# Substitutions in a minibinder against an Amycolatopsis DUF4232 domain-containing protein

Target sequence: MKGSSIRWQVPAGIALLTAAAVSGPGTAEATTPERVARCSTDSLSVSLGPGEGAAGHFYVPVLFTNDGQAACRIGGHPDVAYFAGADRHQVGDAAARLPEPTPTVVLRTGQTATAWLDQVNVDNYDPVACAPTPVSGLRVYPPGDTVPVLLTEPNARGCARHMDGQYQLTIRAVRR

Starting binder sequence: MSFEEFDEVLKEVIKKMKDKYGYYPSIMTLGEKGDRYLALLKFRNKDDVGYILIKYEDGKLKIYEINKDEFKFLYRKLQ

All structures and changes in binding described here were predicted by computation, not measured in the lab.

## Step 1: S26I

My read on S26I was a large loss in predicted affinity. Binder Ser26, in strand 1, had only grazed target Val46, Val149, Leu150 and Leu151. With isoleucine, the binder could not be placed reliably, perhaps because the branched side chain needed more room than this spot offered.

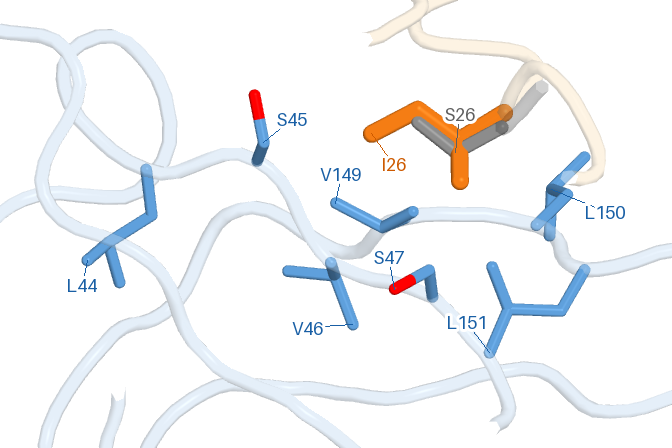
S26I, with the old side chain gray, the new one orange and target residues blue, including Val46, Val149, Leu150 and Leu151. These views use one predicted model apiece and draw its polar contacts as dashes; the text follows the consensus of the predictions, so the two can differ.

## Step 2: N67V

Under N67V, predicted affinity moved sharply downward. Binder Asn67 sat in a loop with no consistent target contact, yet the variant had no dependable binding mode. The contacts did not explain this loss.

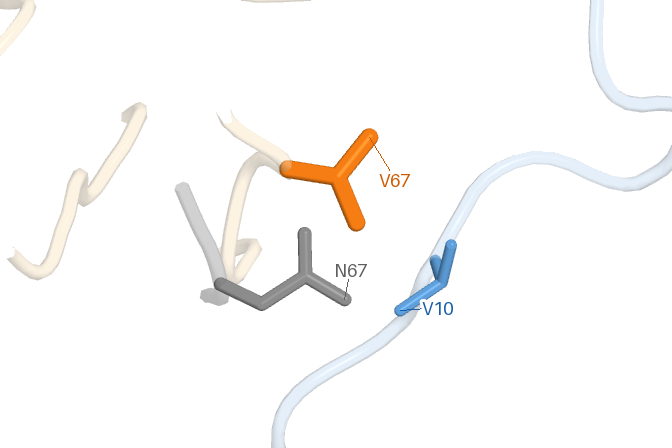
N67V, shown with target Val10.

## Step 3: F3Q/F73Y

The F3Q/F73Y variant was predicted to be a worse binder than the running best. In binder helix 1, Phe3 had rested against target Gly85 and Ala86, whereas glutamine reached only Ala86. Binder position 73, in helix 2, made no lasting contact with either side chain.

The binder shifted, gaining contacts with target Thr65 and Val147 while its Glu32 left target Ala86. Losing the aromatic cover over this target loop was a plausible cause, though neither substitution was tested alone.

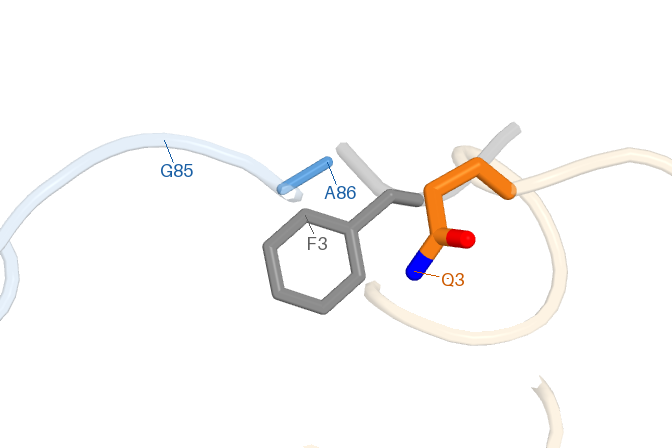
F3Q, shown with target Gly85 and Ala86.

## Step 4: I27M/L30K

Predicted affinity after I27M/L30K was greatly reduced. Binder Ile27 and Leu30, in strand 1, had both leaned on target Leu150, with backbone hydrogen bonds to target Leu150 and Arg88, respectively. The variant had no convincing placement. Methionine may have supported the strand less well, or lysine may have clashed with the hydrophobic leucine and positive arginine.

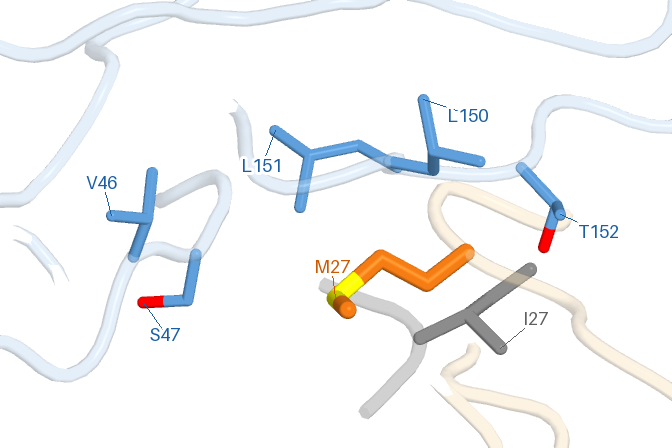
I27M, shown with target Val46, Ser47, Leu150, Leu151 and Thr152.

## Step 5: M28R

I read M28R as a large gain in predicted affinity, and it became the running best. Binder Met28, in strand 1, had lain against target Thr41 and Val149. Arginine only brushed these two and target Asp42, Val147 and Pro148.

The binder shifted, bringing its Asp7 against target Ser136 and its Lys11 against target Thr152, with a hydrogen bond to the target's Glu153 backbone. Binder Lys42 and Tyr75 lost packing against target Ser45 and Asp42, respectively. The gain may have reflected positive charge near target Asp42 or the closer engagement of helix 1.

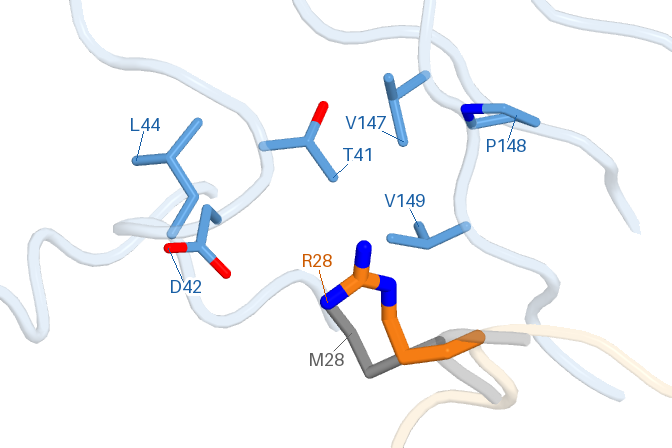
M28R, shown with target Thr41, Asp42, Leu44, Val147, Pro148 and Val149.

## Step 6: I27F/V49S

Under I27F/V49S, modelled affinity fell steeply. Binder Ile27 had paired backbone to backbone with target Leu150, and binder Val49, in strand 3, had touched target Asp67. No trustworthy complex emerged. A bulky ring could have disturbed the strand pairing, but the smaller, polar serine could also have contributed.

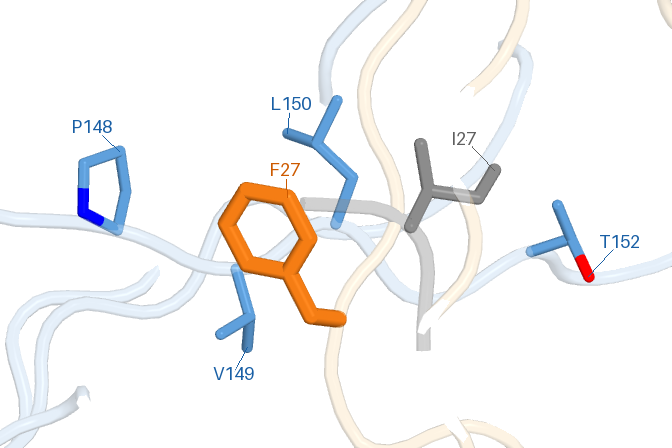
I27F, with the variant overlaid on the earlier pose beside target Pro148, Val149, Leu150 and Thr152.

## Step 7: D7E/K11F

The D7E/K11F variant was predicted to bind better than the running best, and both helix 1 substitutions were carried forward with M28R. Binder Glu7 kept aspartate's hydrogen bond and packing with target Ser136. Binder Phe11 retained lysine's contacts with target Thr152 and Pro154, but gave up Ser136 and the hydrogen bond to Glu153.

Aromatic rings often sit well against proline, which may have outweighed the lost bond. The gain could not be assigned to either substitution alone.

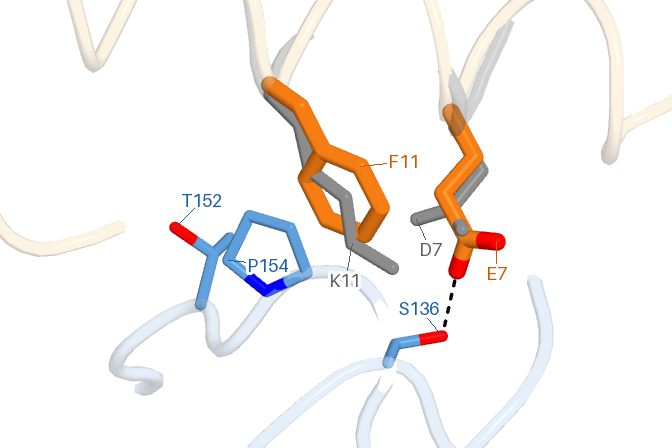
D7E/K11F, with the old binder overlaid on the new pose beside target Ser136, Thr152 and Pro154.

## Step 8: E8K

Computed affinity after E8K was essentially unchanged, and the substitution was not kept. Neither side chain at this binder helix 1 position engaged the target steadily, which probably explained why reversing the charge was tolerated.

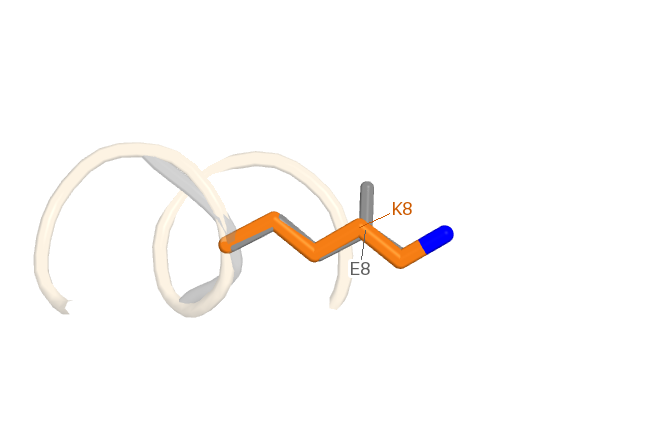
E8K, with no target residue close enough to draw.

## Step 9: I14T/Y24A

My read on I14T/Y24A was no real difference in predicted affinity, so the running best stood. In binder helix 1, Thr14 replaced isoleucine's packing against target Thr152 with a hydrogen bond. In a binder loop, Ala24 preserved tyrosine's backbone hydrogen bond to target Ser47.

Binder Tyr23 gained contacts with target Ser47 and Leu63, as did binder Phe11 with target Ser136. Two links present in the running best disappeared: binder Arg28's salt bridge with target Asp42, and binder Thr29's hydrogen bond to target Arg88. These changes may have cancelled out.

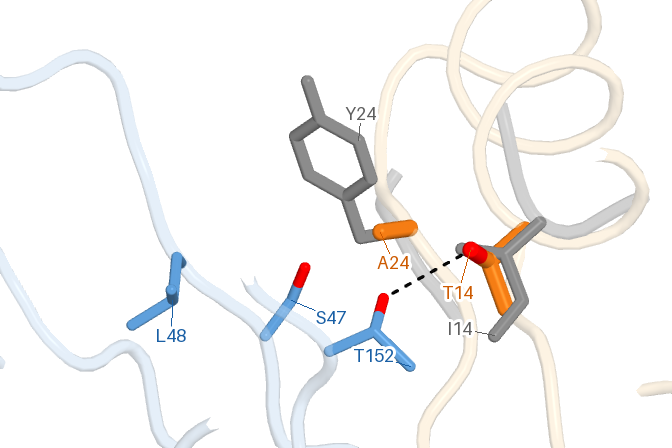
I14T/Y24A, shown with target Ser47, Leu48 and Thr152.

## Step 10: F11M/R76K

Under F11M/R76K, expected affinity dropped sharply. Binder Met11 still met target Thr152 and Pro154, and binder position 76, in helix 2, had no stable contact before or after. However, the binder moved, and its Tyr24, Ser26 and Thr29 lost their respective links to target Ser47, Val149 and Arg88. The rigid ring may have held the orientation better than flexible methionine, although R76K could not be ruled out.

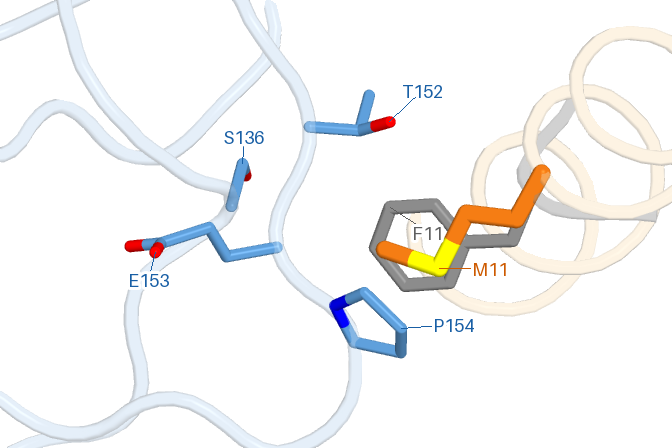
F11M, shown with target Ser136, Thr152, Glu153 and Pro154.

## Step 11: K42A/K62R

The K42A/K62R variant was predicted to be a far worse binder than the running best. Binder Lys42, in strand 2, had hydrogen-bonded to the backbones of target Asp42 and Leu44 and formed a salt bridge with target Asp67. Binder Lys62, in strand 4, had no regular target partner. The variant could not be positioned with confidence. Removing the Lys42 amino group seemed the likelier cause, but was not tested separately.

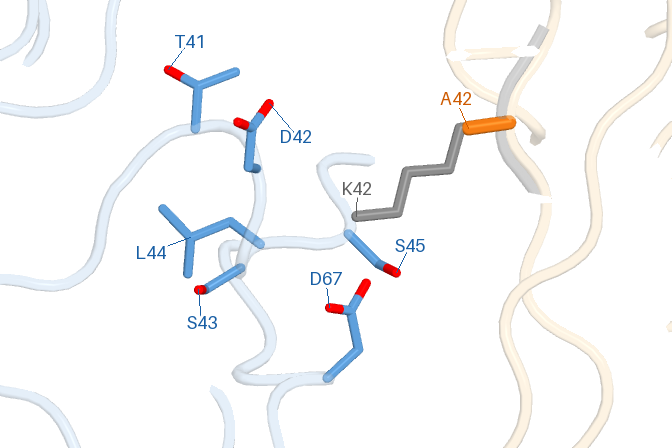
K42A, with the variant overlaid on the earlier pose beside target residues including Asp42, Leu44 and Asp67.

## Step 12: D48G

Predicted affinity after D48G was about the same, and the substitution was not retained. Binder position 48, in strand 3, made no persistent contact in either form. The pose shifted, and binder Arg28 traded its salt bridge for hydrogen bonds to the backbones of target Thr41 and Leu44, plus contact with target Val149. That salt bridge therefore looked replaceable.

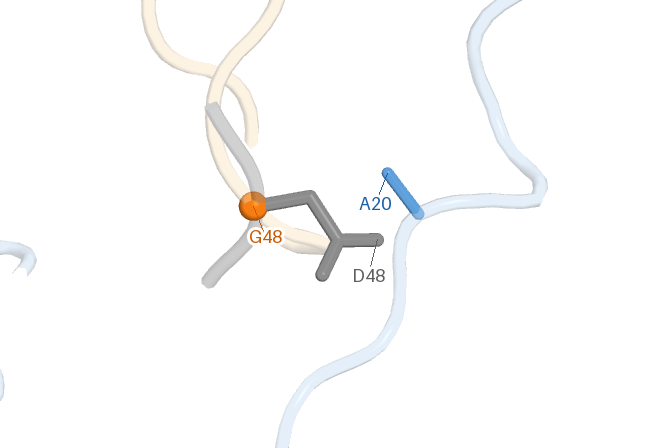
D48G, with the old binder overlaid on the new pose and target Ala20 drawn.

## Step 13: R28K

I read R28K as a large loss in modelled affinity. Binder Arg28 had paired with target Asp42, whereas lysine left no reliable bound arrangement. Positive charge alone was apparently insufficient, especially as neutral methionine had supported an interface. Arginine's broad, flat end group, with several hydrogen-bond donors, may have fitted this partly polar site better.

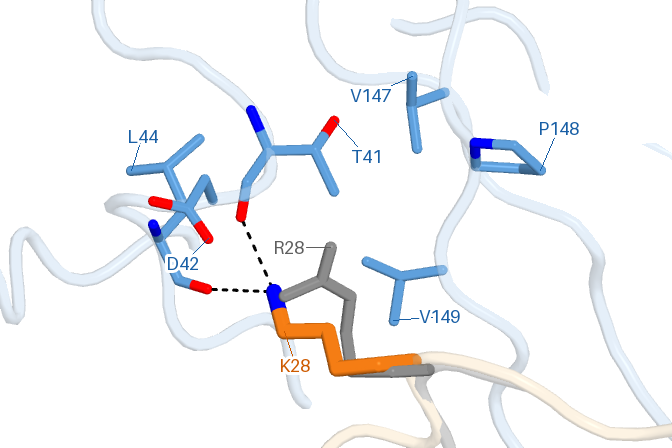
R28K, shown with target Thr41, Asp42, Leu44, Val147, Pro148 and Val149.

## Step 14: L30M

Under L30M, predicted affinity moved downward. Binder Met30 kept leucine's interactions with target Arg88 and Leu150 and also reached target Phe83. The binder shifted, however, losing the same three links as in step 10. The longer side chain may have gained its extra contact at the expense of strand 1's alignment.

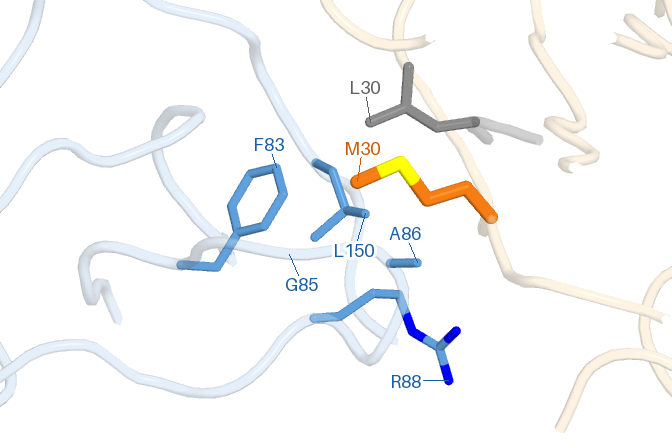
L30M, shown with target Phe83, Gly85, Ala86, Arg88 and Leu150.

## Step 15: I27Y

The I27Y variant was expected to bind far worse than the running best. Binder Tyr27 kept the backbone pairing and packing with target Leu150 and extended to target Leu151 and Thr152. The shifted binder gained contacts with target Thr41, Val46 and Arg88, but its Phe11, Tyr24 and Arg28 lost their respective links to target Pro154, Ser47 and Asp42. The large ring probably forced a poorer overall fit, consistent with the phenylalanine variant in step 6.

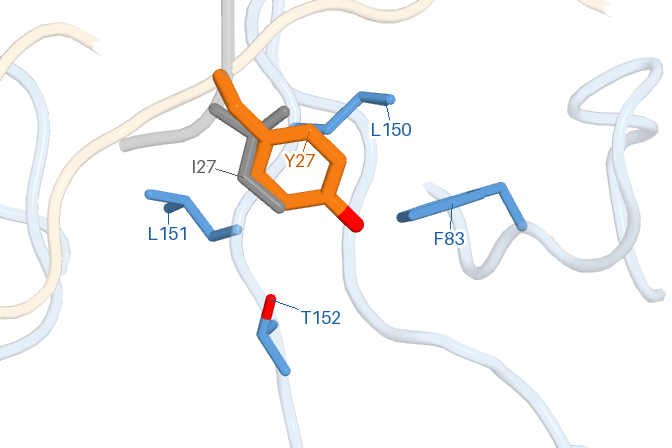
I27Y, shown with target Phe83, Leu150, Leu151 and Thr152.

## Step 16: E7H/R44T

Computed affinity after E7H/R44T was much reduced. Binder His7 lost glutamate's hydrogen bond and scarcely reached target Ser136. In binder strand 2, Arg44 had contacted target Ser45 and Thr65, hydrogen-bonding to the latter; threonine touched and hydrogen-bonded to Ser45 alone.

The pose changed, adding packing against target Ser47 and Thr152 but breaking the three links also lost in step 10. Either substitution could have loosened the fit.

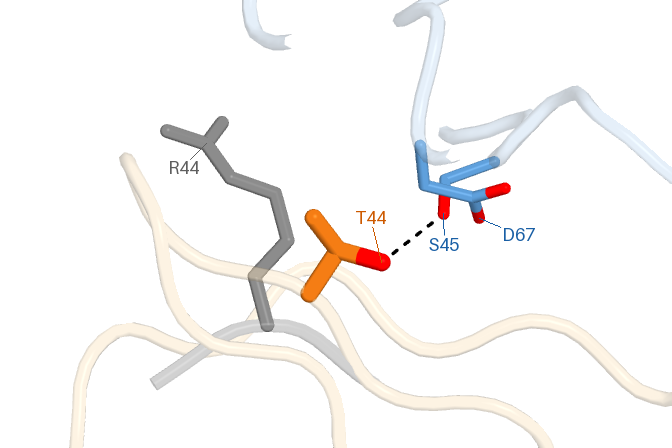
R44T, with the old binder overlaid on the new pose beside target Ser45 and Asp67.

## The resulting design: D7E/K11F/M28R

The overall best design carried D7E/K11F/M28R. It was predicted to bind far better than the starting design, with a confidently modelled interface.

Final binder sequence: MSFEEFEEVLFEVIKKMKDKYGYYPSIRTLGEKGDRYLALLKFRNKDDVGYILIKYEDGKLKIYEINKDEFKFLYRKLQ

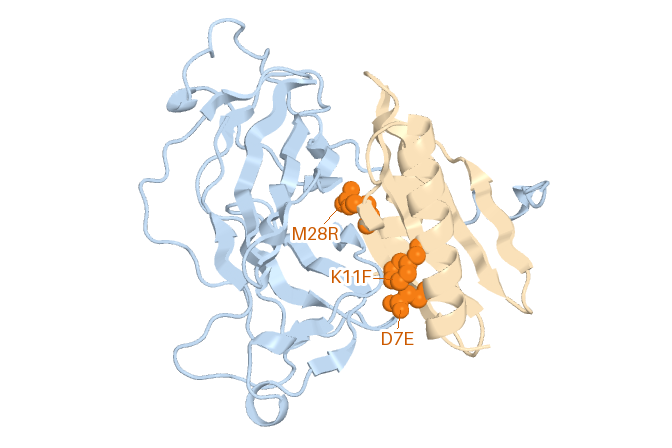
The whole final complex, with the target pale blue, the binder pale orange and the D7E/K11F/M28R side chains as orange spheres.

## What this target wants from a binder

The predictions favored a binder strand paired with the target backbone at Leu150. On the binder, that strand carried a small serine at 26, branched aliphatic residues at 27 and 30, and arginine at 28, the only substitution to give a gain by itself. Binder Lys42 supplied a positive group to target Asp67 and nearby backbone, while binder Arg44 reached target Thr65. In binder helix 1, the favored pair was Glu7, hydrogen-bonding to target Ser136, and aromatic Phe11, against target Thr152 and Pro154. Evidence for these last four binder positions came only from paired substitutions.

The predictions tolerated E8K, D48G and I14T/Y24A. They disfavored extra bulk at binder positions 26 and 27, lysine at 28, methionine at 30 and, for unexplained reasons, valine at 67. Preserving the alignment of the whole interface appeared to matter more than adding contacts at one residue.